The target is ribonuclease VapC from Actinomycetales bacterium mxb001.

Target sequence, possibly a single domain of the protein: MIVPDVNLLLYAMNYDSDQHEAAWTWWESAQHGPERIGLAWSVITAYIRLTTSPVVMPRPLSVEQATADARSWTESPLTDMLVPGSEHLHVMERLLDEAGNGGELTSDAHLAALAMENAGTVFSTDHDFARFPSIRWVNPLDR

Starting nanobody (VHH), numbered sequentially along the chain: DVQLVESGGGLVQPGGSLRLSCAASESILKFYHMAWYRQGPGEQRELVAVIRTNGITYYADSVKGRFTISRDNAKNMVYLLMSNLRPEDTAVYYCNRYYGEPWGQGTQVTVSS

Folding the sequences together gives this model.
């Protein structure tokens, strides 16, 4: 199962990014299978927030445009919407303990825990995922 | 549910042009990215072109500079203008929501030579 982080989705949908072509190619291919896509609602909400923010984006999307992007992902037949299991906080605690820190790593630990609970791999350009040795993490844009 | 009906296929000579049309049964196009796909004989269905709700377009490398996707939300239409057609473009062409289901019957394009 492919569990994408928000940074890859931002690159895939943003023409102005230097990584756009590589992220678009990876994301388009991933959505054809055979692996399933595991989407977290925390990733979807972060995508909408960041792409519609005039503070973050020089040319922000409208809400309608940002939700059209999200809809193309959530309505795909290969997509599973991930929800925390009964042990989710315990899994997060173990991951944060492995990293030796909380703070900025807390949202990364949430996504990592969702991936572990679903036998998934986190796909992200964020090197902070290397701080969780118990998870599978791949940067698909490395090469 | 929404129906998407492809039309405008046919037999054309190499170097020729065709315009494919996709009619939607209701006013949904402003909510969805739309795409054209194709499937050649014995091949898997492949993405040809995407048009986002904001008008941004993407093309497969094999068709860049030759094909143009467009949309008319007022008419509930999506178009694919194909220029400089090659025998390799021979396929059944499908219109759909980007990663949508189900698939229609498509429209056959045959580039003969």

All structures and outcomes here are predictions from a model, and none has been checked by experiment.

## Mutant 1: p.Thr53Tyr

The mutation p.Thr53Tyr replaces a small CDR2 threonine with a large aromatic residue. In the starting design, the binder's Thr53 rests against Ala68, in a helix of the target.

The mutant ranks worse than the starting design. The model cannot place it on the target with confidence, so its contacts are unknown. Alanine lets a partner come close to the helix backbone, and a rigid tyrosine ring may need more room than that leaves.

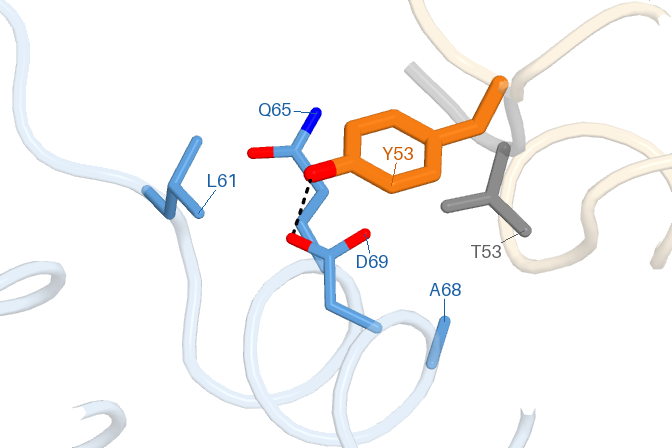
Close-up of p.Thr53Tyr with target Leu61, Gln65, Ala68 and Asp69, showing the old side chain in gray, the new one in orange and the target's residues in blue. Here and below, any dashes link polar atoms that lie close in one sampled model; only those that persist from model to model count as bonds in the text.

## Mutant 2: p.Tyr32Asn and p.Tyr58Glu

Two binder tyrosines change together, through p.Tyr32Asn in CDR1 and p.Tyr58Glu in CDR2. Tyr32 lies against the target's Arg71, while Tyr58 touches the target's Tyr15, His20 and Trp24.

This pair ranks worse, and the starting design stays in place. No reliable pose emerges. Each mutation trades a broad ring for a smaller polar group, and the glutamate also brings a charge to an aromatic patch. Either change could be responsible.

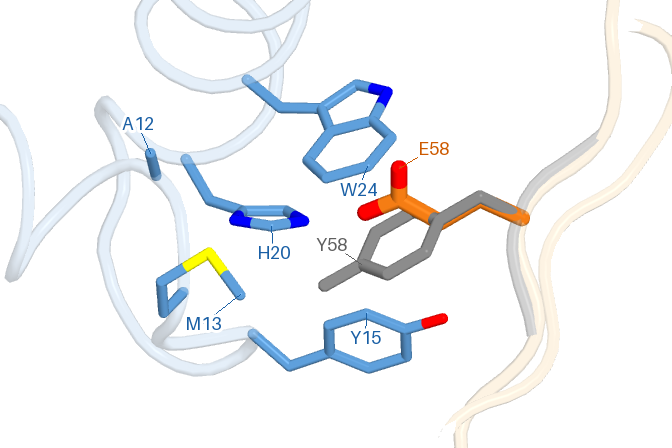
Close-up of p.Tyr58Glu, laid onto the earlier design's pose, with target Met13, Tyr15, His20 and Trp24.

## Mutant 3: p.Ile56Thr

The CDR2 residue Ile56 sits against Tyr15, in a target loop. With p.Ile56Thr, the side chain stays branched but becomes shorter and gains a hydroxyl.

The result ranks worse than the starting design and is dropped. Its placement on the target is uncertain. A plausible reading is that the tyrosine ring is better covered by the longer, fully nonpolar side chain of isoleucine.

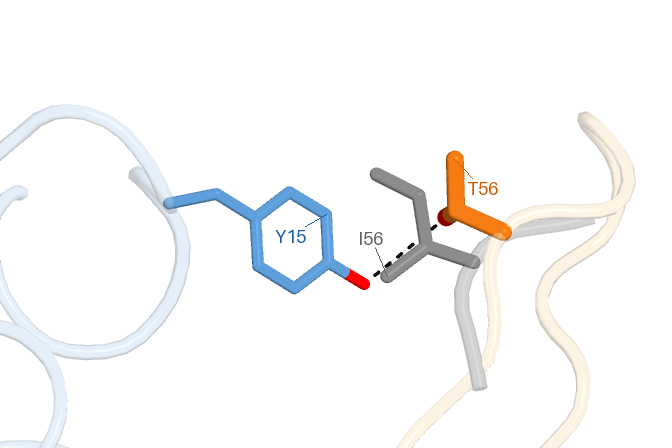
Close-up of p.Ile56Thr with target Tyr15.

## Mutant 4: p.Tyr32Gln and p.Asn54Arg

Here p.Tyr32Gln removes the CDR1 ring that meets the target's Arg71. Alongside it, p.Asn54Arg puts a long, positively charged side chain in CDR2, where Asn54 touches the target's Gln65.

Compared with the starting design, the double mutant ranks worse. The model again settles on no trustworthy arrangement. Both mutants lacking Tyr32 have now fared poorly, which suggests that the ring matters. Each carries a second mutation, however, and here the bulky arginine could equally be the cause.

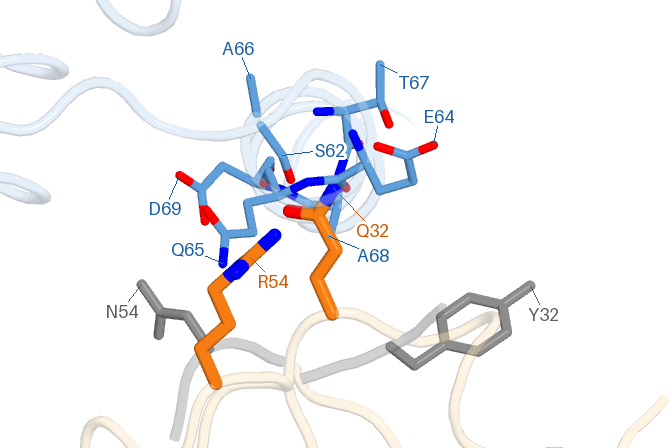
Close-up of p.Tyr32Gln and p.Asn54Arg, laid onto the earlier design's pose, with target residues including Glu64, Gln65, Ala68 and Asp69.

## Mutant 5: p.Tyr98Leu

In CDR3, p.Tyr98Leu exchanges an aromatic side chain for a smaller aliphatic one. The binder's Tyr98 leans on the target's Trp24.

The mutant ranks better and becomes the best design so far. Leu98 itself only grazes the target's Ser72, but its neighbor in the binder changes partners: Tyr99 leaves the target's His32 and settles against Ser72 and Trp73. The benefit is therefore probably indirect, with the smaller residue at 98 letting the next ring along find a more suitable seat.

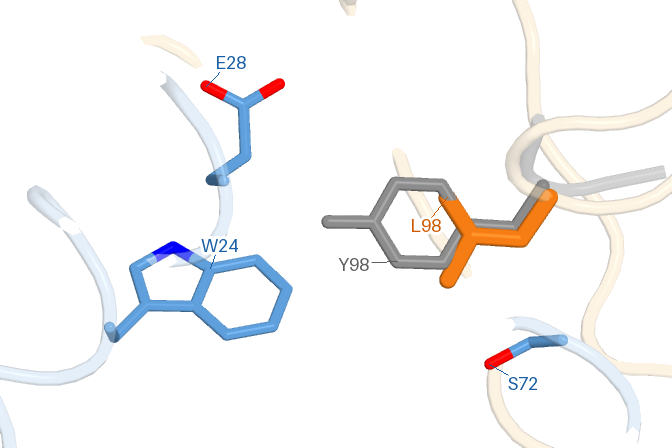
Close-up of p.Tyr98Leu with target Trp24, Glu28 and Ser72.

## Mutant 6: p.Asn54Gly and p.Tyr58His

Both mutations fall in CDR2. The first, p.Asn54Gly, removes the side chain that touches the target's Gln65. The second, p.Tyr58His, puts a smaller ring in place of a tyrosine that, in the best design so far, contacts the target's Trp24.

Together they rank better, and both are carried forward. Gly54 makes only faint contact with Gln65, and His58 keeps the contact with Trp24. Glycine may ease the turn of the loop, while histidine, unlike the glutamate tried earlier, still offers a flat ring to the tryptophan. The contacts show no clear gain, and neither mutation can be credited alone.

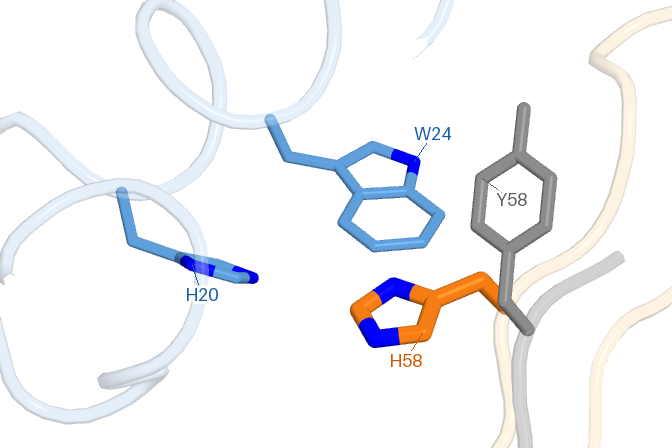
Close-up of p.Tyr58His with target His20 and Trp24.

## Mutant 7: p.Thr53Ile

The binder's Thr53 still rests against the target's Ala68. The mutation p.Thr53Ile keeps its branched shape, removes the hydroxyl and lengthens the side chain.

This design ranks better, taking over as the best design so far. Ile53 retains Ala68 and also reaches the target's Gln65, about one helical turn away. A moderately larger nonpolar side chain seems to fill the space along the helix, whereas the tyrosine tried in the starting design may have overfilled it.

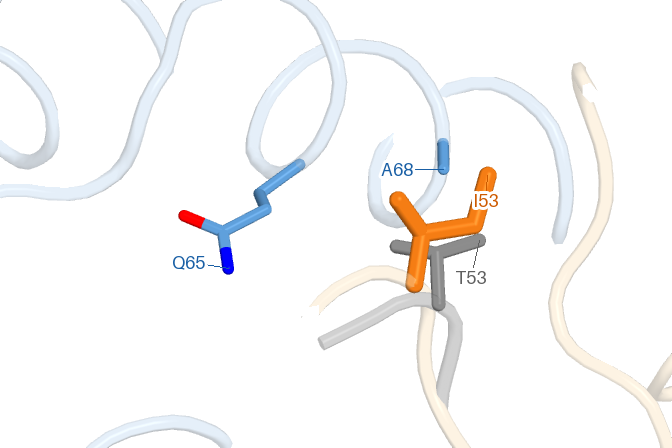
Close-up of p.Thr53Ile with target Gln65 and Ala68.

## Mutant 8: p.Ile56Val

With p.Ile56Val, the CDR2 side chain lying against the target's Tyr15 loses one carbon and remains nonpolar.

The mutant ranks worse, so Ile56 is kept. Val56 still touches Tyr15, and the binder's His58 even gains a hydrogen bond to the target's Trp24, so the contacts do not readily explain the drop. Valine and threonine are both shorter than isoleucine, which hints that reach across the ring matters here, whatever the polarity.

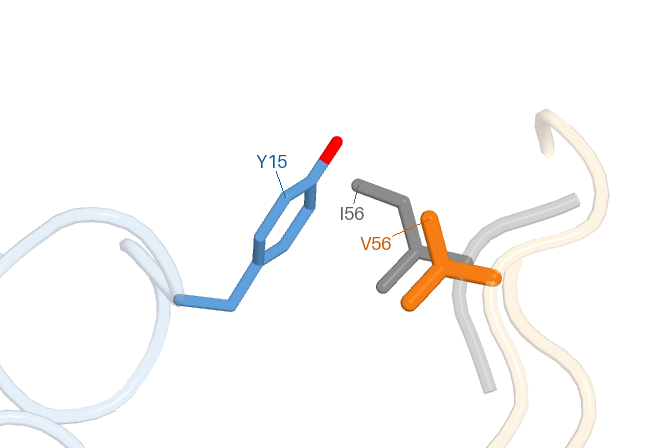
Close-up of p.Ile56Val with target Tyr15.

## Mutant 9: p.Tyr32Lys

In the best design so far, Tyr32 of CDR1 lies against the target's Arg71 and Glu75 and forms a hydrogen bond with Glu75. The mutation p.Tyr32Lys substitutes a flexible, positively charged chain.

It ranks far worse and is discarded. The model finds no dependable pose. Lysine could in principle pair with Glu75, but it would sit near the like charge of Arg71 and has no flat face to lay against it. This is the first mutation of Tyr32 on its own, and it supports the idea that loss of the ring also hurt the asparagine and glutamine mutants.

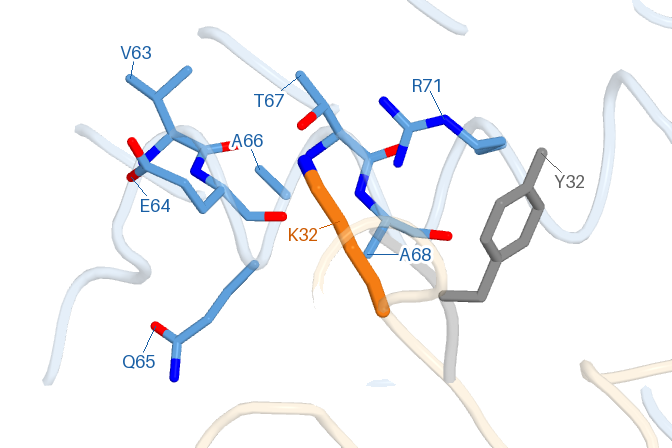
Close-up of p.Tyr32Lys, laid onto the earlier design's pose, with target residues including Glu64, Thr67, Ala68 and Arg71.

## Mutant 10: p.Arg97Gly

The mutation p.Arg97Gly strips the side chain from a CDR3 arginine. Arg97 forms a salt bridge with the target's Glu75 in the starting design, though it only brushes that residue in the best design so far.

The change ranks far worse, and the arginine stays. Gly97 has no consistent contact with the target. The drop is larger than so light a contact would suggest. Arginine may supply a useful positive charge near Glu75, and glycine may also loosen the loop that presents the binder's Leu98 and Tyr99.

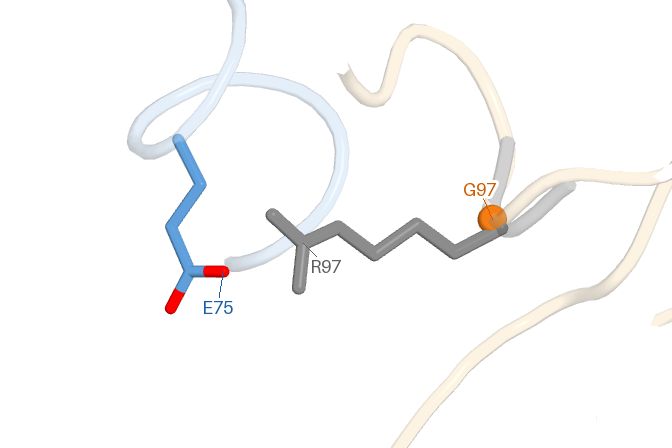
Close-up of p.Arg97Gly with target Glu75.

## Mutant 11: p.Leu98Tyr

Leu98 in CDR3 now sits against the target's Ser72. The mutation p.Leu98Tyr restores the original residue while leaving the adopted CDR2 mutations in place.

Against the best design so far, the reversion ranks far worse, and leucine is retained. Tyr98 returns to the target's Trp24 and makes a hydrogen bond to Glu28. The binder's Tyr99 also bonds to Glu28, but loses its contact with Ser72. As in mutant 5, position 98 appears to steer its neighbor, and seating Tyr99 against Ser72 seems to be worth more than hydrogen bonds to Glu28.

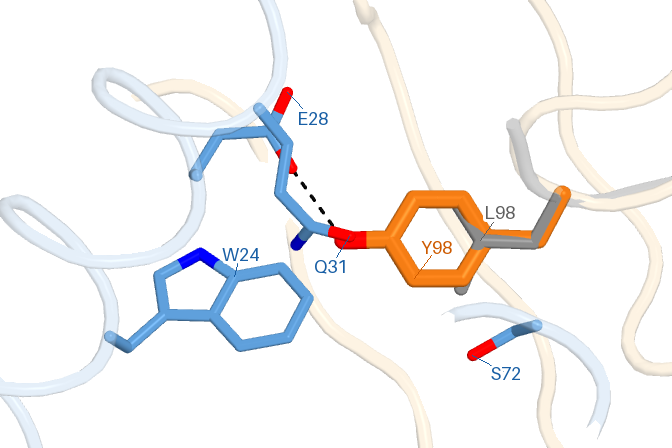
Close-up of p.Leu98Tyr with target Trp24, Glu28, Gln31 and Ser72.

## Mutant 12: p.His33Trp and p.Glu101Tyr

This mutant combines p.His33Trp in CDR1 with p.Glu101Tyr in CDR3. His33 touches the target's Ala68 and Asp69, with hydrogen bonds to both the side chain and the backbone of Asp69. Glu101 rests against Pro77, in a target loop.

The combination ranks far worse, and neither mutation is kept. Its position on the target cannot be predicted reliably. Tryptophan may be too large for the polar site beside Asp69, but a cost from the tyrosine at 101 cannot be excluded.

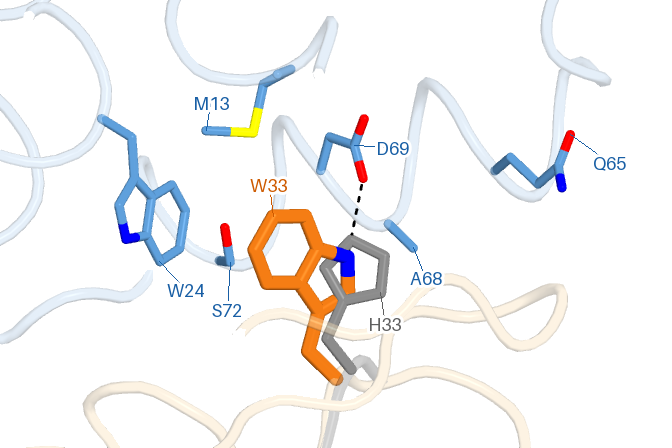
Close-up of p.His33Trp with target residues including Trp24, Ala68, Asp69 and Ser72.

## Mutant 13: p.Ile56Pro

The CDR2 isoleucine against the target's Tyr15 changes again. With p.Ile56Pro, it becomes a compact ring that restricts the backbone.

This mutant ranks worse than the best design so far and is set aside. Pro56 makes no lasting contact with the target, and the binder's His33 no longer nestles against Asp69. Like threonine and valine, proline probably lacks the reach of isoleucine, and the change at His33 suggests that it also shifts the fit more widely.

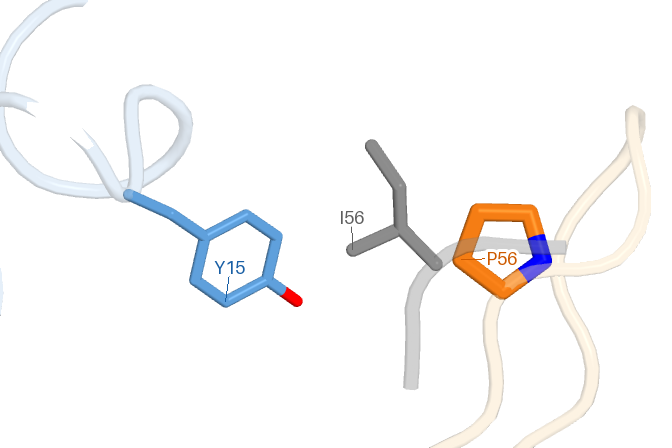
Close-up of p.Ile56Pro with target Tyr15.

## Mutant 14: p.Phe31Glu

In CDR1, p.Phe31Glu replaces a hydrophobic ring with an acidic side chain. The binder's Phe31 uses its backbone to form a hydrogen bond with the target's Arg71.

The mutant ranks about the same, so the best design so far keeps Phe31. Glu31 preserves the backbone bond, although the binder's Ile53 loses touch with Gln65. A main-chain contact can survive a very different side chain, which likely explains the tolerance. No salt bridge to Arg71 appears.

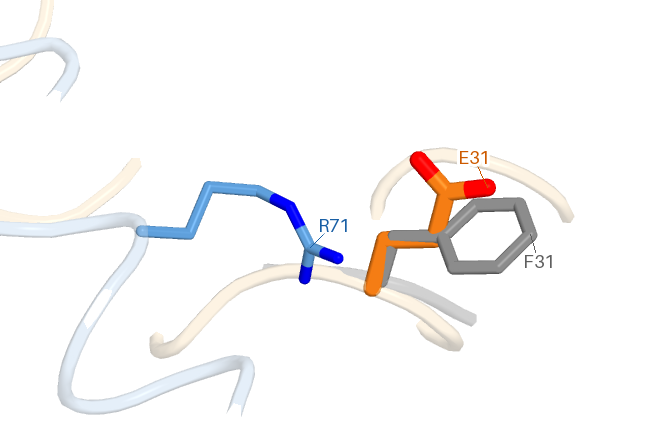
Close-up of p.Phe31Glu with target Arg71.

## Mutant 15: p.Val50Pro

Val50, at the beginning of CDR2, lies against the target's Trp24. The mutation p.Val50Pro introduces a residue that cannot donate a backbone hydrogen bond.

The outcome ranks far worse, leaving valine in place. Pro50 fails to hold a contact with the target. The binder's Arg52 loses its hydrogen bond to the backbone of Met13, Leu98 leaves Ser72, and Tyr99 touches and bonds to Glu28. This position normally belongs to a beta strand in nanobodies, so proline probably distorts the support for several contacts at once.

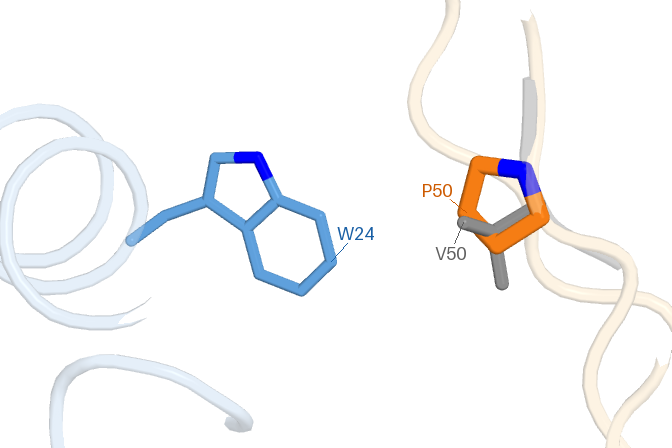
Close-up of p.Val50Pro with target Trp24.

## Mutant 16: p.His33Asn

The mutation p.His33Asn puts a smaller amide in place of the CDR1 histidine. His33 lies against the target's Ala68 and Asp69 and forms hydrogen bonds to the side chain and backbone of Asp69.

The mutant ranks far better and becomes the best design so far. Asn33 still touches Ala68 and bonds to Asp69, but gives up the backbone bond and the close packing against Asp69. The contacts alone do not explain the gain. A compact hydrogen-bond donor may fit this spot with less strain, which would also agree with the poor result of the double mutant containing Trp33.

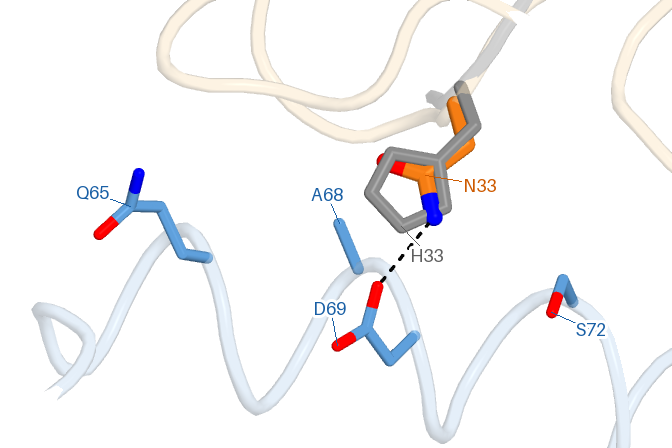
Close-up of p.His33Asn with target Gln65, Ala68, Asp69 and Ser72.

## The final design

The best design overall is mutant 16, which carries p.His33Asn, p.Thr53Ile, p.Asn54Gly, p.Tyr58His and p.Tyr98Leu. It ranks far better than the starting design, and its interface is predicted with confidence.

Final sequence: DVQLVESGGGLVQPGGSLRLSCAASESILKFYNMAWYRQGPGEQRELVAVIRIGGITHYADSVKGRFTISRDNAKNMVYLLMSNLRPEDTAVYYCNRLYGEPWGQGTQVTVSS

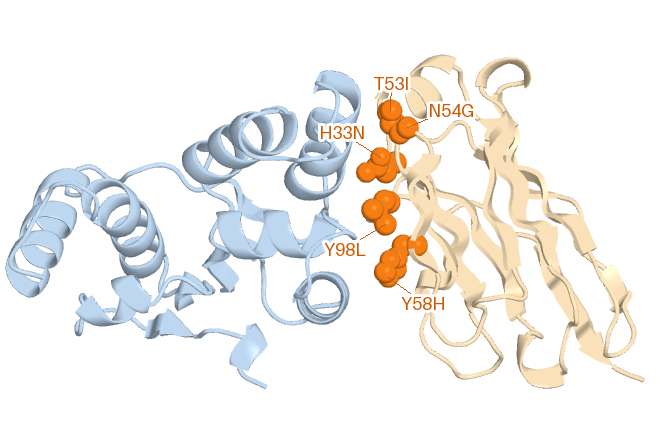
The whole final complex, with the target in pale blue, the binder in pale orange and the side chains that differ from the start as orange spheres.

## What the target wants from a binder

Much of the modelled interface follows the target's helical stretch from Gln65 to Glu75. Here the predictions favor a medium-sized nonpolar residue at binder position 53, against Gln65 and Ala68, and a small polar one at 33, bonding to Asp69. They favor tyrosine at 32, against Arg71 and Glu75, and arginine at 97, which forms a salt bridge with Glu75 in the final design. Binder position 31 contributes through its backbone and accepts either phenylalanine or glutamate. Arg52, never mutated, pairs with the target's Asp69 and bonds to the backbone of Met13.

At the target's aromatic residues, the predictions favor isoleucine at binder position 56 against Tyr15 and valine at 50 against Trp24. His58, also against Trp24, and Gly54 are supported only as a pair. In CDR3, leucine at 98 is preferred, apparently because it lets Tyr99 lie against the target's Ser72 and Trp73.

The predictions argue against tyrosine at binder positions 53 and 98, glycine at 97, proline at 50, shorter side chains at 56, loss of the ring at 32 and, less certainly, tryptophan at 33. Extra hydrogen bonds do not by themselves raise the ranking, and side chains sized to their sites appear to matter more.